Residue-by-residue swaps in a minibinder against the HypA maturation factor

This thread concerns hydrogenase maturation factor HypA from a Nitrospinota bacterium.

Target sequence: MHELAVAQSMMAVVMENAAANNAKKITRIELVVGKLAGVVPDALRFCFETLKEETIAKDAALIIHEVAATAHCATCNLEREVGLYDYFCPTCEGPVFPKGGDELNVKDIEIE

Starting minibinder, 70 residues: QNFLKEVTIILKFKGGIQEIPEEYENMTEEEILKEAEKLAKKLNPKKIKSWNVIIKKGKKPKIFIKQKIQ

Predicted starting complex, target first:
């Protein structure tokens, strides 16, 4: 499952940084997921919650921030929020190029 | 809002780690992260693979992670 692999990679980053800072407990984990990243947030949450059960993060609050993509129209010099298949400017019908929305990051953690 | 925030900026590059202690007064976490990013880029933009910012908030550290997921 793609979300499981992503969750495993994110957990590795969390645990590496917690260990590097001598954490005894992880109390909060904040993730960023772009809407164009090809990851379903609810599936990622499920995978991540399962992976953290046997770790010092078992009771951590998990916050997933979804980030919208924007599309830039060079002709109109216009930015707008877009979905996965929005490829045309609503004003001039020219092609637009998605910017952002592909984020897959651990934003921060809080430790004890 | 904290009056004084003690921050450690950790720059990770191919050859090692550099830790830079800083103190910021009357700044938000967002403003501190922007300043840390400017400093990281100024020091060695081509060598830095990732960087972290540790902001102490009383006794409960918050670690901001600037590292790509594979």
């Amino acid at each position: 499952m793609h979300e499981l692999a992503v969750a495993q990679s994110m957990m590795a980053v969390v645990m590496e940084n917690a260990a590097a800072n001598n954490a005894k407990k992880i109390t909060r984990i904040e993730l960023v997921v772009g809407k164009l990243a090809g990851v379903v947030p609810d599936a990622l949450r499920f995978c991540f919650e399962t992976l953290k059960e046997e770790t010092i993060a078992k009771d951590a609050a998990l916050i997933i921030h979804e980030v919208a993509a924007t599309a830039h129209c060079a002709t109109c010099n216009l930015e707008r929020e877009v979905g996965l298949y929005d490829y045309f400017c609503p004003t001039c019908e020219g092609p637009v190029f998605p910017k952002g929305g592909d984020e897959l990051n651990v934003k921060d953690i809080e430790i004890e | 809002q904290n009056f004084l925030k003690e921050v450690t900026i950790i720059l990770k590059f191919k050859g090692g780690i550099q830790e830079i202690p800083e103190e910021y007064e009357n700044m938000t976490e967002e403003e501190i992260l922007k300043e840390a990013e400017k400093l990281a880029k100024k020091l060695n933009p081509k060598k830095i693979k990732s960087w972290n910012v540790i902001i102490k908030k009383g006794k409960k550290p918050k670690i901001f992670i600037k590292q790509k997921i594979q």

Nothing here was measured: the structures and the effects of every swap are computed predictions.

The first variant carried I65A + I69V. In the starting design, binder Ile65, on the fourth strand, packed against target Val13, Asn17 and Val106 and shared a backbone-to-backbone hydrogen bond with Lys107. Binder Ile69, in the loop near the C-terminus, sat against target Ser9, Met10, Val13 and Leu104. The pair was predicted to diminish binding, so the starting design remained the incumbent. The variant's own pose was too uncertain to read new contacts from. Both swaps shorten a greasy side chain, so lost nonpolar contact is a plausible cause, though the two can't be separated.

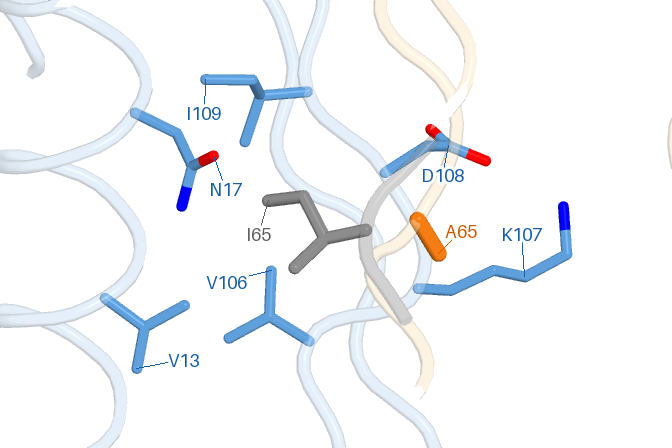
I65A laid onto the earlier design's pose, with the old side chain in gray, the new one in orange and target residues Val13, Asn17, Val106, Lys107, Asp108 and Ile109 in blue. Dashes in these pictures mark polar contacts in a single prediction; the description keeps to bonds found in a majority of the models.

Next, on the same starting design, came K60N + Q67I. Binder Lys60, on strand four, only grazed target Thr27, Glu110, Ile111 and Glu112, and binder Gln67, in the C-terminal loop, was just as loosely placed by Val13, Asn17 and Asn105. This variant underperformed the incumbent in silico and was dropped. No reliable pose came out of the model. One likely factor is charge: asparagine is neutral, so it gives up lysine's attraction to the two nearby target glutamates.

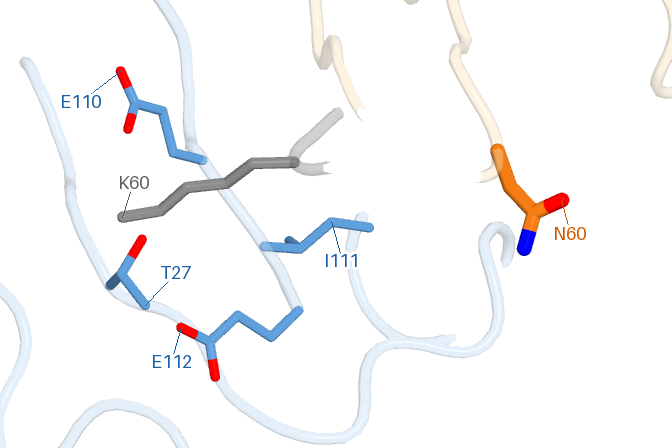
K60N laid onto the earlier design's pose, with target residues Thr27, Glu110, Ile111 and Glu112.

The third variant combined I63M + F64R, neighbors on strand four. Binder Ile63 packed on target Asn21, Ile109 and Ile111 and paired backbone to backbone with Ile109; binder Phe64 lay against target Asp108. The modelled interface deteriorated, and the starting design stayed in place. With no dependable pose, the new contacts are unknown. Arginine should suit an aspartate on charge alone, so the contacts don't explain the result, and either swap could be responsible.

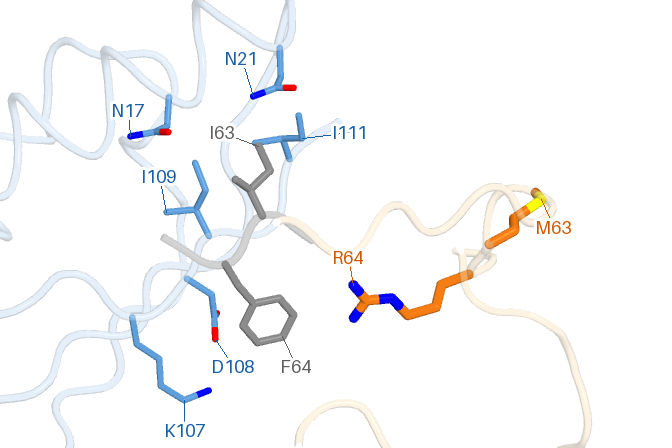
I63M and F64R laid onto the earlier design's pose, with target residues Asn17, Asn21, Lys107, Asp108, Ile109 and Ile111.

Then K62R + Q67A. Binder Lys62, also on strand four, packed on target Asp108 and Glu110, while Gln67 still had only its loose contacts with Val13, Asn17 and Asn105. The swaps were predicted to destabilize the complex, and the incumbent held. Again the pose was unclear. K62R keeps the positive charge, so charge loss is no explanation there. Q67A removes a polar side chain near a polar asparagine, which may have contributed, but that is a guess.

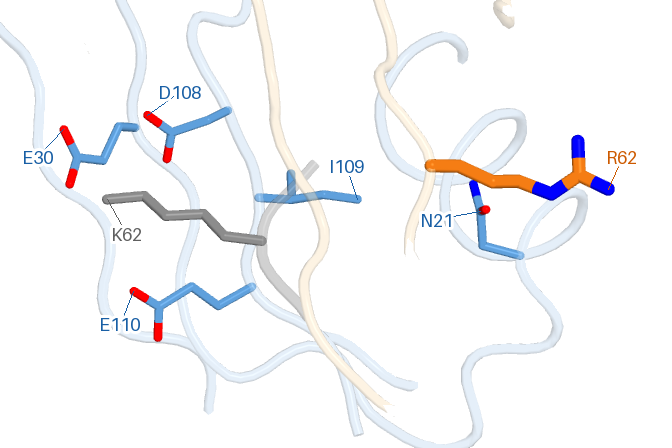
K62R laid onto the earlier design's pose, with target residues Asn21, Glu30, Asp108, Ile109 and Glu110.

I65M + I69N went back to two positions already seen. In the incumbent, Ile65 still packed on target Val13, Asn17 and Val106 with its backbone bond to Lys107, and Ile69 on Ser9, Met10, Val13 and Leu104. Predicted binding fell here too, and the variant was set aside. The model could not settle on a pose. Asparagine puts a polar group where isoleucine had met Met10, Val13 and Leu104, a likely mismatch, but I65M may have cost something as well.

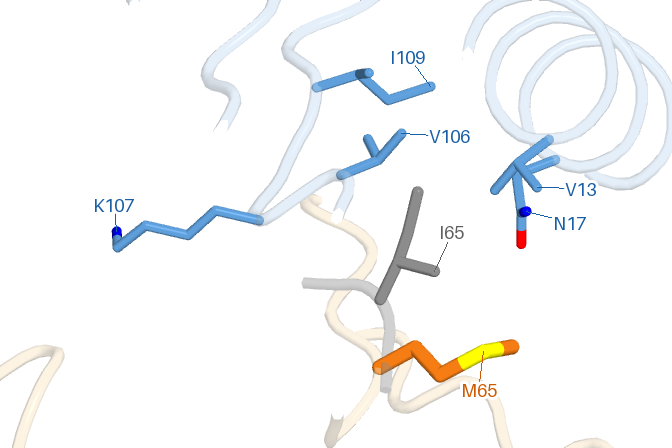
I65M laid onto the earlier design's pose, with target residues Val13, Asn17, Val106, Lys107 and Ile109.

The sixth variant was N52Q + K62I. Binder Asn52, on strand three, made a hydrogen bond to target Asn17, and Lys62 packed on target Asp108 and Glu110. It underperformed in silico, leaving the starting design as the incumbent. New contacts could not be assigned with any confidence. Isoleucine has no charge to offer the two target acids, which probably hurt, although the longer side chain at 52 can't be ruled out.

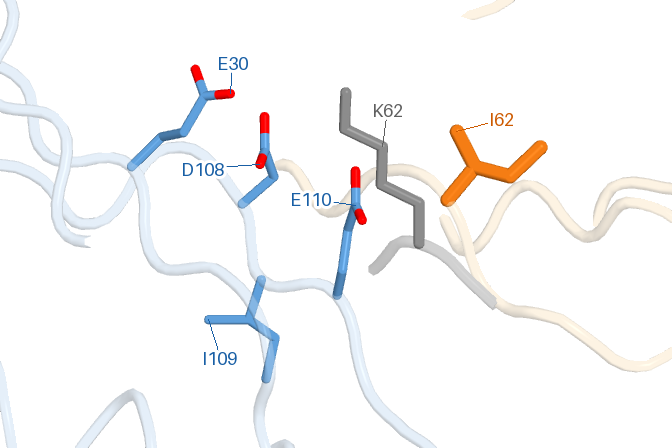
K62I laid onto the earlier design's pose, with target residues Glu30, Asp108, Ile109 and Glu110.

P61R + Q70A followed. Binder Pro61, at the start of strand four's contacts, packed on target Ile111 and shared a backbone-to-backbone hydrogen bond with it. Binder Gln70, the last residue, had no steady contact. This variant was predicted to boost binding by a large margin and became the new incumbent. Arg61 kept both contacts with Ile111 and added a side-chain hydrogen bond to the backbone of target Asn21; Ala70 lightly touched Ser9. Elsewhere, binder Lys66 gained backbone pairing with target Val106 and Lys107, Ile65 traded Val13 for Ile109, and Asn52 lost its bond to Asn17. Arginine's long, polar side chain probably helped, but Q70A was never tested apart from it.

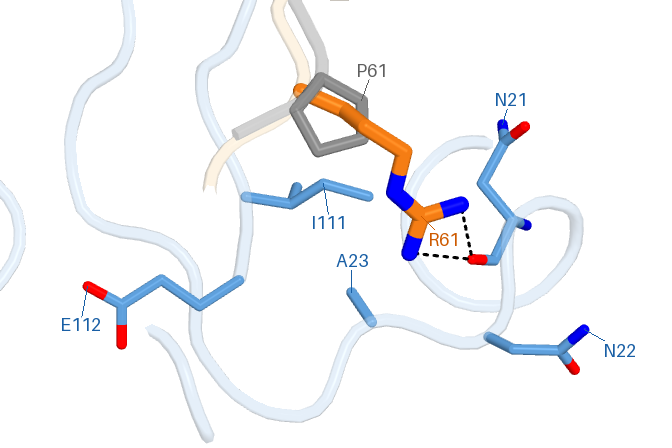
P61R, with target residues Asn21, Asn22, Ala23, Ile111 and Glu112.

On that new incumbent came N52A + K59F. Asn52 now only brushed target Asn17, and binder Lys59, in the loop before strand four, was weakly placed near Ile111 and Glu112. The modelled interface improved, and this variant took over as the incumbent. Ala52 touched Asn17 as faintly as before, while Phe59 packed on Glu112. Further away, binder Lys12 formed a salt bridge with target Glu16, Gln67 a hydrogen bond to the same residue, and Ile65 regained Val13 but lost Val106. Lys62 also moved away from the like-charged Lys107, and Lys66 lost its pairing with Val106. The new Lys12 to Glu16 charge pair may account for part of the gain; which swap brought it about is unclear.

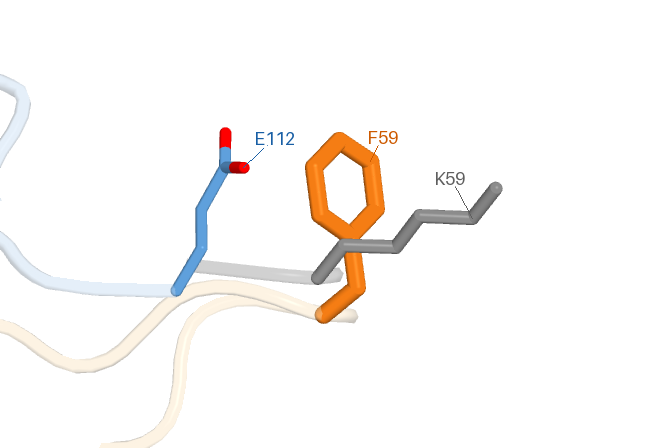
K59F, with target residue Glu112.

I65Q + A70P was tried next. Ile65 packed on target Val13, Asn17 and Ile109 and kept its backbone pairing with Lys107, while the backbone of binder Ala70 hydrogen-bonded to Ser9. The complex was predicted to be strongly destabilized, so the incumbent stood. The pose was not trustworthy. Glutamine is polar where isoleucine had lain against Val13 and Ile109, a probable penalty, with proline at 70 a second suspect.

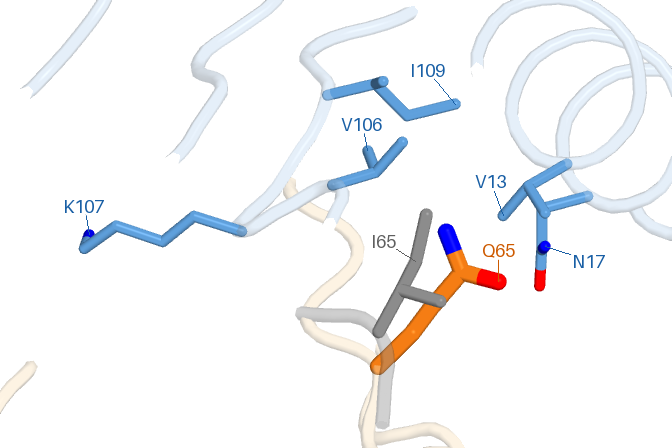
I65Q laid onto the earlier design's pose, with target residues Val13, Asn17, Val106, Lys107 and Ile109.

K12Y + I63W joined strand one to strand four. Lys12 held its salt bridge with target Glu16, and Ile63 packed on Asn21, Ile109 and Ile111 with backbone pairing to Ile109. Predicted binding dropped heavily, and the incumbent was kept. No clear pose emerged. Tyrosine cannot replace lysine's positive charge opposite Glu16, one reasonable cause, and tryptophan is far bulkier than isoleucine, another.

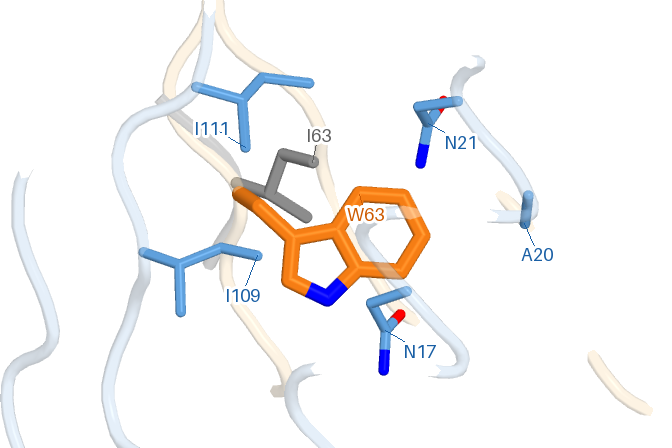
I63W laid onto the earlier design's pose, with target residues Asn17, Ala20, Asn21, Ile109 and Ile111.

Another pair at position 12 was K12S + K60E. Lys12 was still bridged to target Glu16, and Lys60 by now packed on Glu110 and Glu112 and formed a salt bridge with Glu110. The variant fell far behind the incumbent in silico and was discarded. Its contacts could not be resolved. The charges offer a simple reading: serine drops one attraction, and glutamate at 60 would face two target glutamates with the same negative charge.

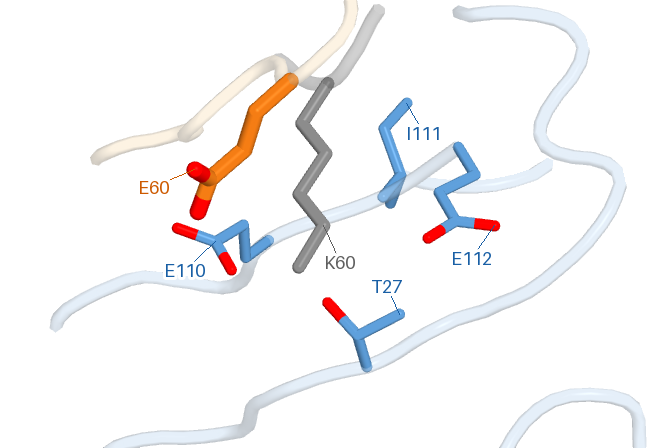
K60E laid onto the earlier design's pose, with target residues Thr27, Glu110, Ile111 and Glu112.

Q67N + A70S altered the C-terminal loop. Gln67 packed on target Val13 and hydrogen-bonded to Glu16 and Asn17; the backbone of Ala70 bonded to Ser9. A large predicted loss of binding followed, and the incumbent was retained. This time the model did show the contacts: neither Asn67 nor Ser70 held a steady one, Ile69 came off Leu104, and Ile65 exchanged Ile109 for Val106. Asparagine has the same polar group as glutamine on a shorter chain, so reach is the likely problem at 67.

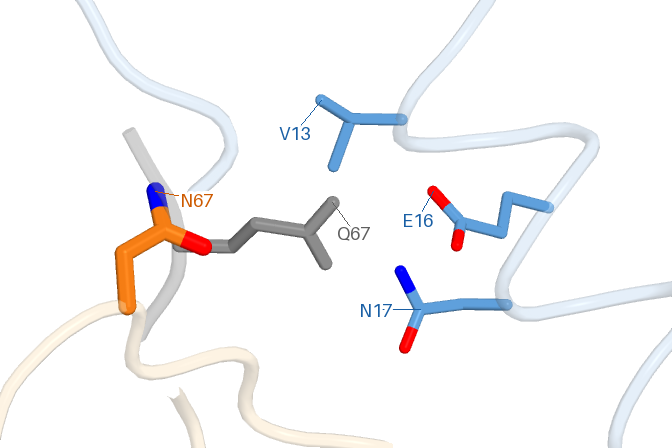
Q67N, with target residues Val13, Glu16 and Asn17.

I54V + F59K came after. Binder Ile54, on strand three, barely met target Asn21, and Phe59 packed on Glu112. This variant outperformed the incumbent in silico and replaced it. Val54 touched Asn21 just as lightly, and Lys59, the starting residue restored, had only weak contact with Ile111 and Glu112. Since packing on Glu112 was actually lost, the listed contacts don't explain the gain.

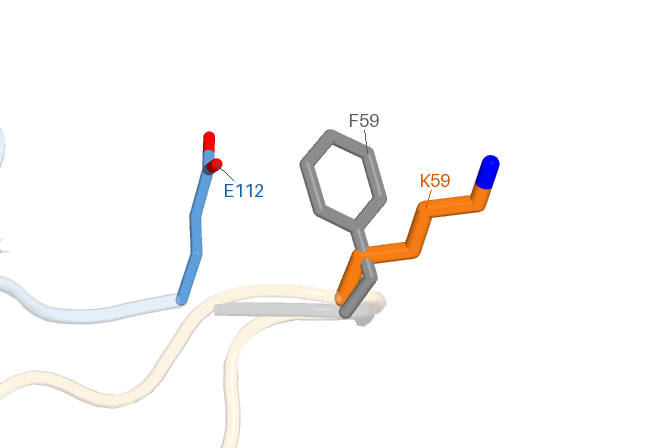
F59K, with target residue Glu112.

R61K + Q67P was built on that design. Arg61 bonded through its side chain to the backbone of target Asn21, packed on Asn21 and Ile111, and paired backbone to backbone with Ile111. Gln67 had its contacts with Val13, Glu16 and Asn17. The swaps were predicted to diminish binding, and the incumbent stayed. Lys61 kept Ile111 but lost Asn21; Pro67 held nothing steadily, and Ile69 came away from Ser9 and Met10. Proline has no polar side chain to replace glutamine's hydrogen bonds, a likely part of the loss.

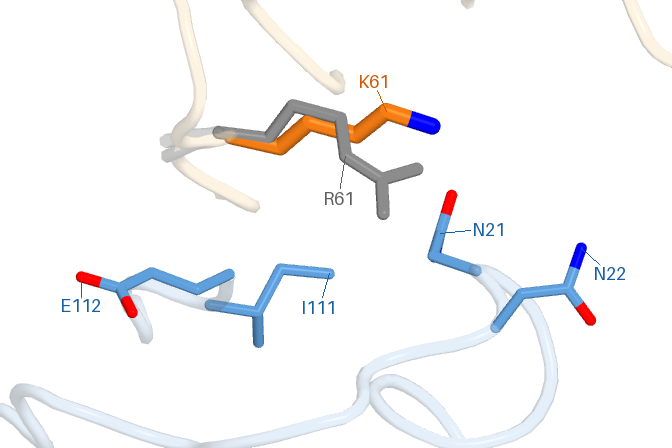
R61K in the variant that also carries Q67P, with target residues Asn21, Asn22, Ile111 and Glu112.

R61K returned, now with A70Q. Arg61 had the same contacts with target Asn21 and Ile111, and Ala70 lightly touched Ser9. Predicted binding was essentially unchanged, so the incumbent was not replaced. Lys61 again lost Asn21 while keeping Ile111, and the backbone of Gln70 hydrogen-bonded to Ser9. That new bond may have offset the lost one. The result also makes Q67P the stronger suspect in the previous variant, without proving it.

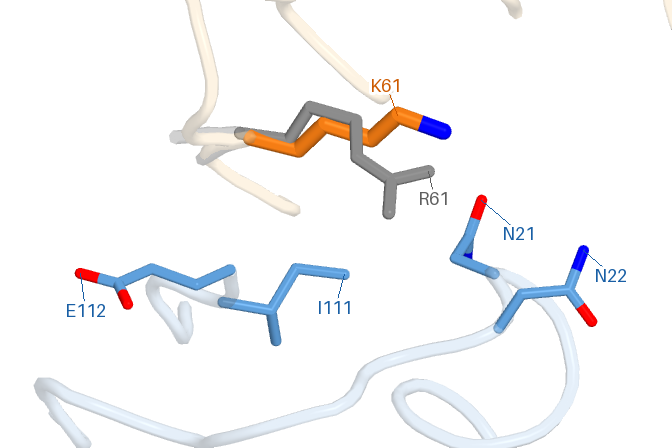
R61K in the variant that also carries A70Q, with target residues Asn21, Asn22, Ile111 and Glu112.

K12R + I63E again paired strands one and four. Lys12 made its salt bridge with target Glu16, and Ile63 packed on Asn21, Ile109 and Ile111 while pairing with Ile109. The modelled interface deteriorated severely, and the incumbent was unchanged. The pose was unreliable. Arginine preserves the positive charge, so the likelier trouble is a charged glutamate set against two target isoleucines.

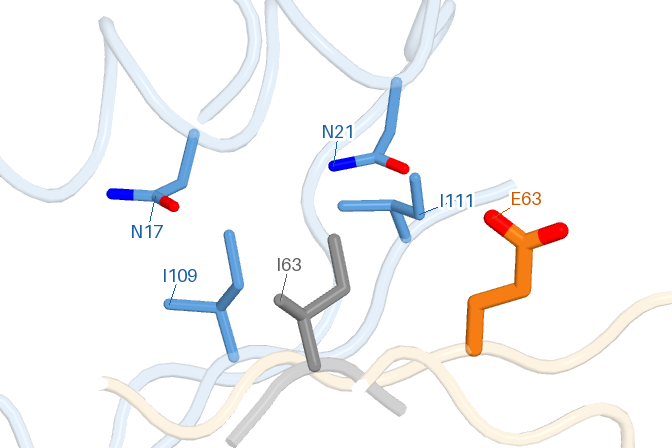
I63E laid onto the earlier design's pose, with target residues Asn17, Asn21, Ile109 and Ile111.

The best design overall was therefore the I54V + F59K variant, which differs from the start by N52A, I54V, P61R and Q70A and is predicted to bind far better.

Final sequence: QNFLKEVTIILKFKGGIQEIPEEYENMTEEEILKEAEKLAKKLNPKKIKSWAVVIKKGKKRKIFIKQKIA

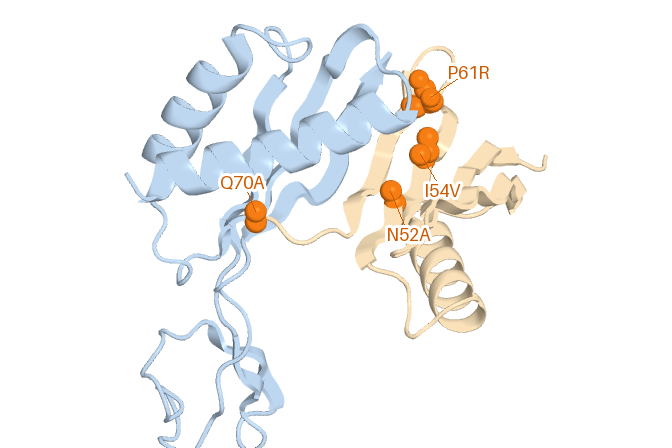
The whole final complex, with the target in pale blue, the binder in pale orange and the side chains that differ from the start as orange spheres.

So what does this target want from a binder? The predictions favor a strand that pairs along target residues 107 to 111, with binder positions 61, 63 and 65 carrying the backbone bonds. Positions 63 and 65 favor isoleucine: methionine, tryptophan and glutamate at 63, and alanine, methionine and glutamine at 65, all appeared in losing variants, though always with a second swap. Position 69 also looks best as isoleucine, near Met10 and Leu104, with the same caveat.

Around those greasy contacts, the target's acids favor positive charge. Lysine at 60 suits Glu110 and Glu112, and lysine at 12 suits Glu16; avoid neutral or negative replacements there. Lysine at 62 is the safer choice by Asp108 and Glu110, though even arginine sat in a losing pair. At 61, a long, positively charged side chain looks useful, and arginine and lysine may be close to interchangeable. Glutamine at 67 is worth keeping, since isoleucine, alanine, asparagine and proline all came with losses. Position 70 tolerated alanine and glutamine, while proline and serine appeared only in variants that did much worse. Positions 52, 54 and 59 touch the target lightly, and the predictions give no firm rule for them.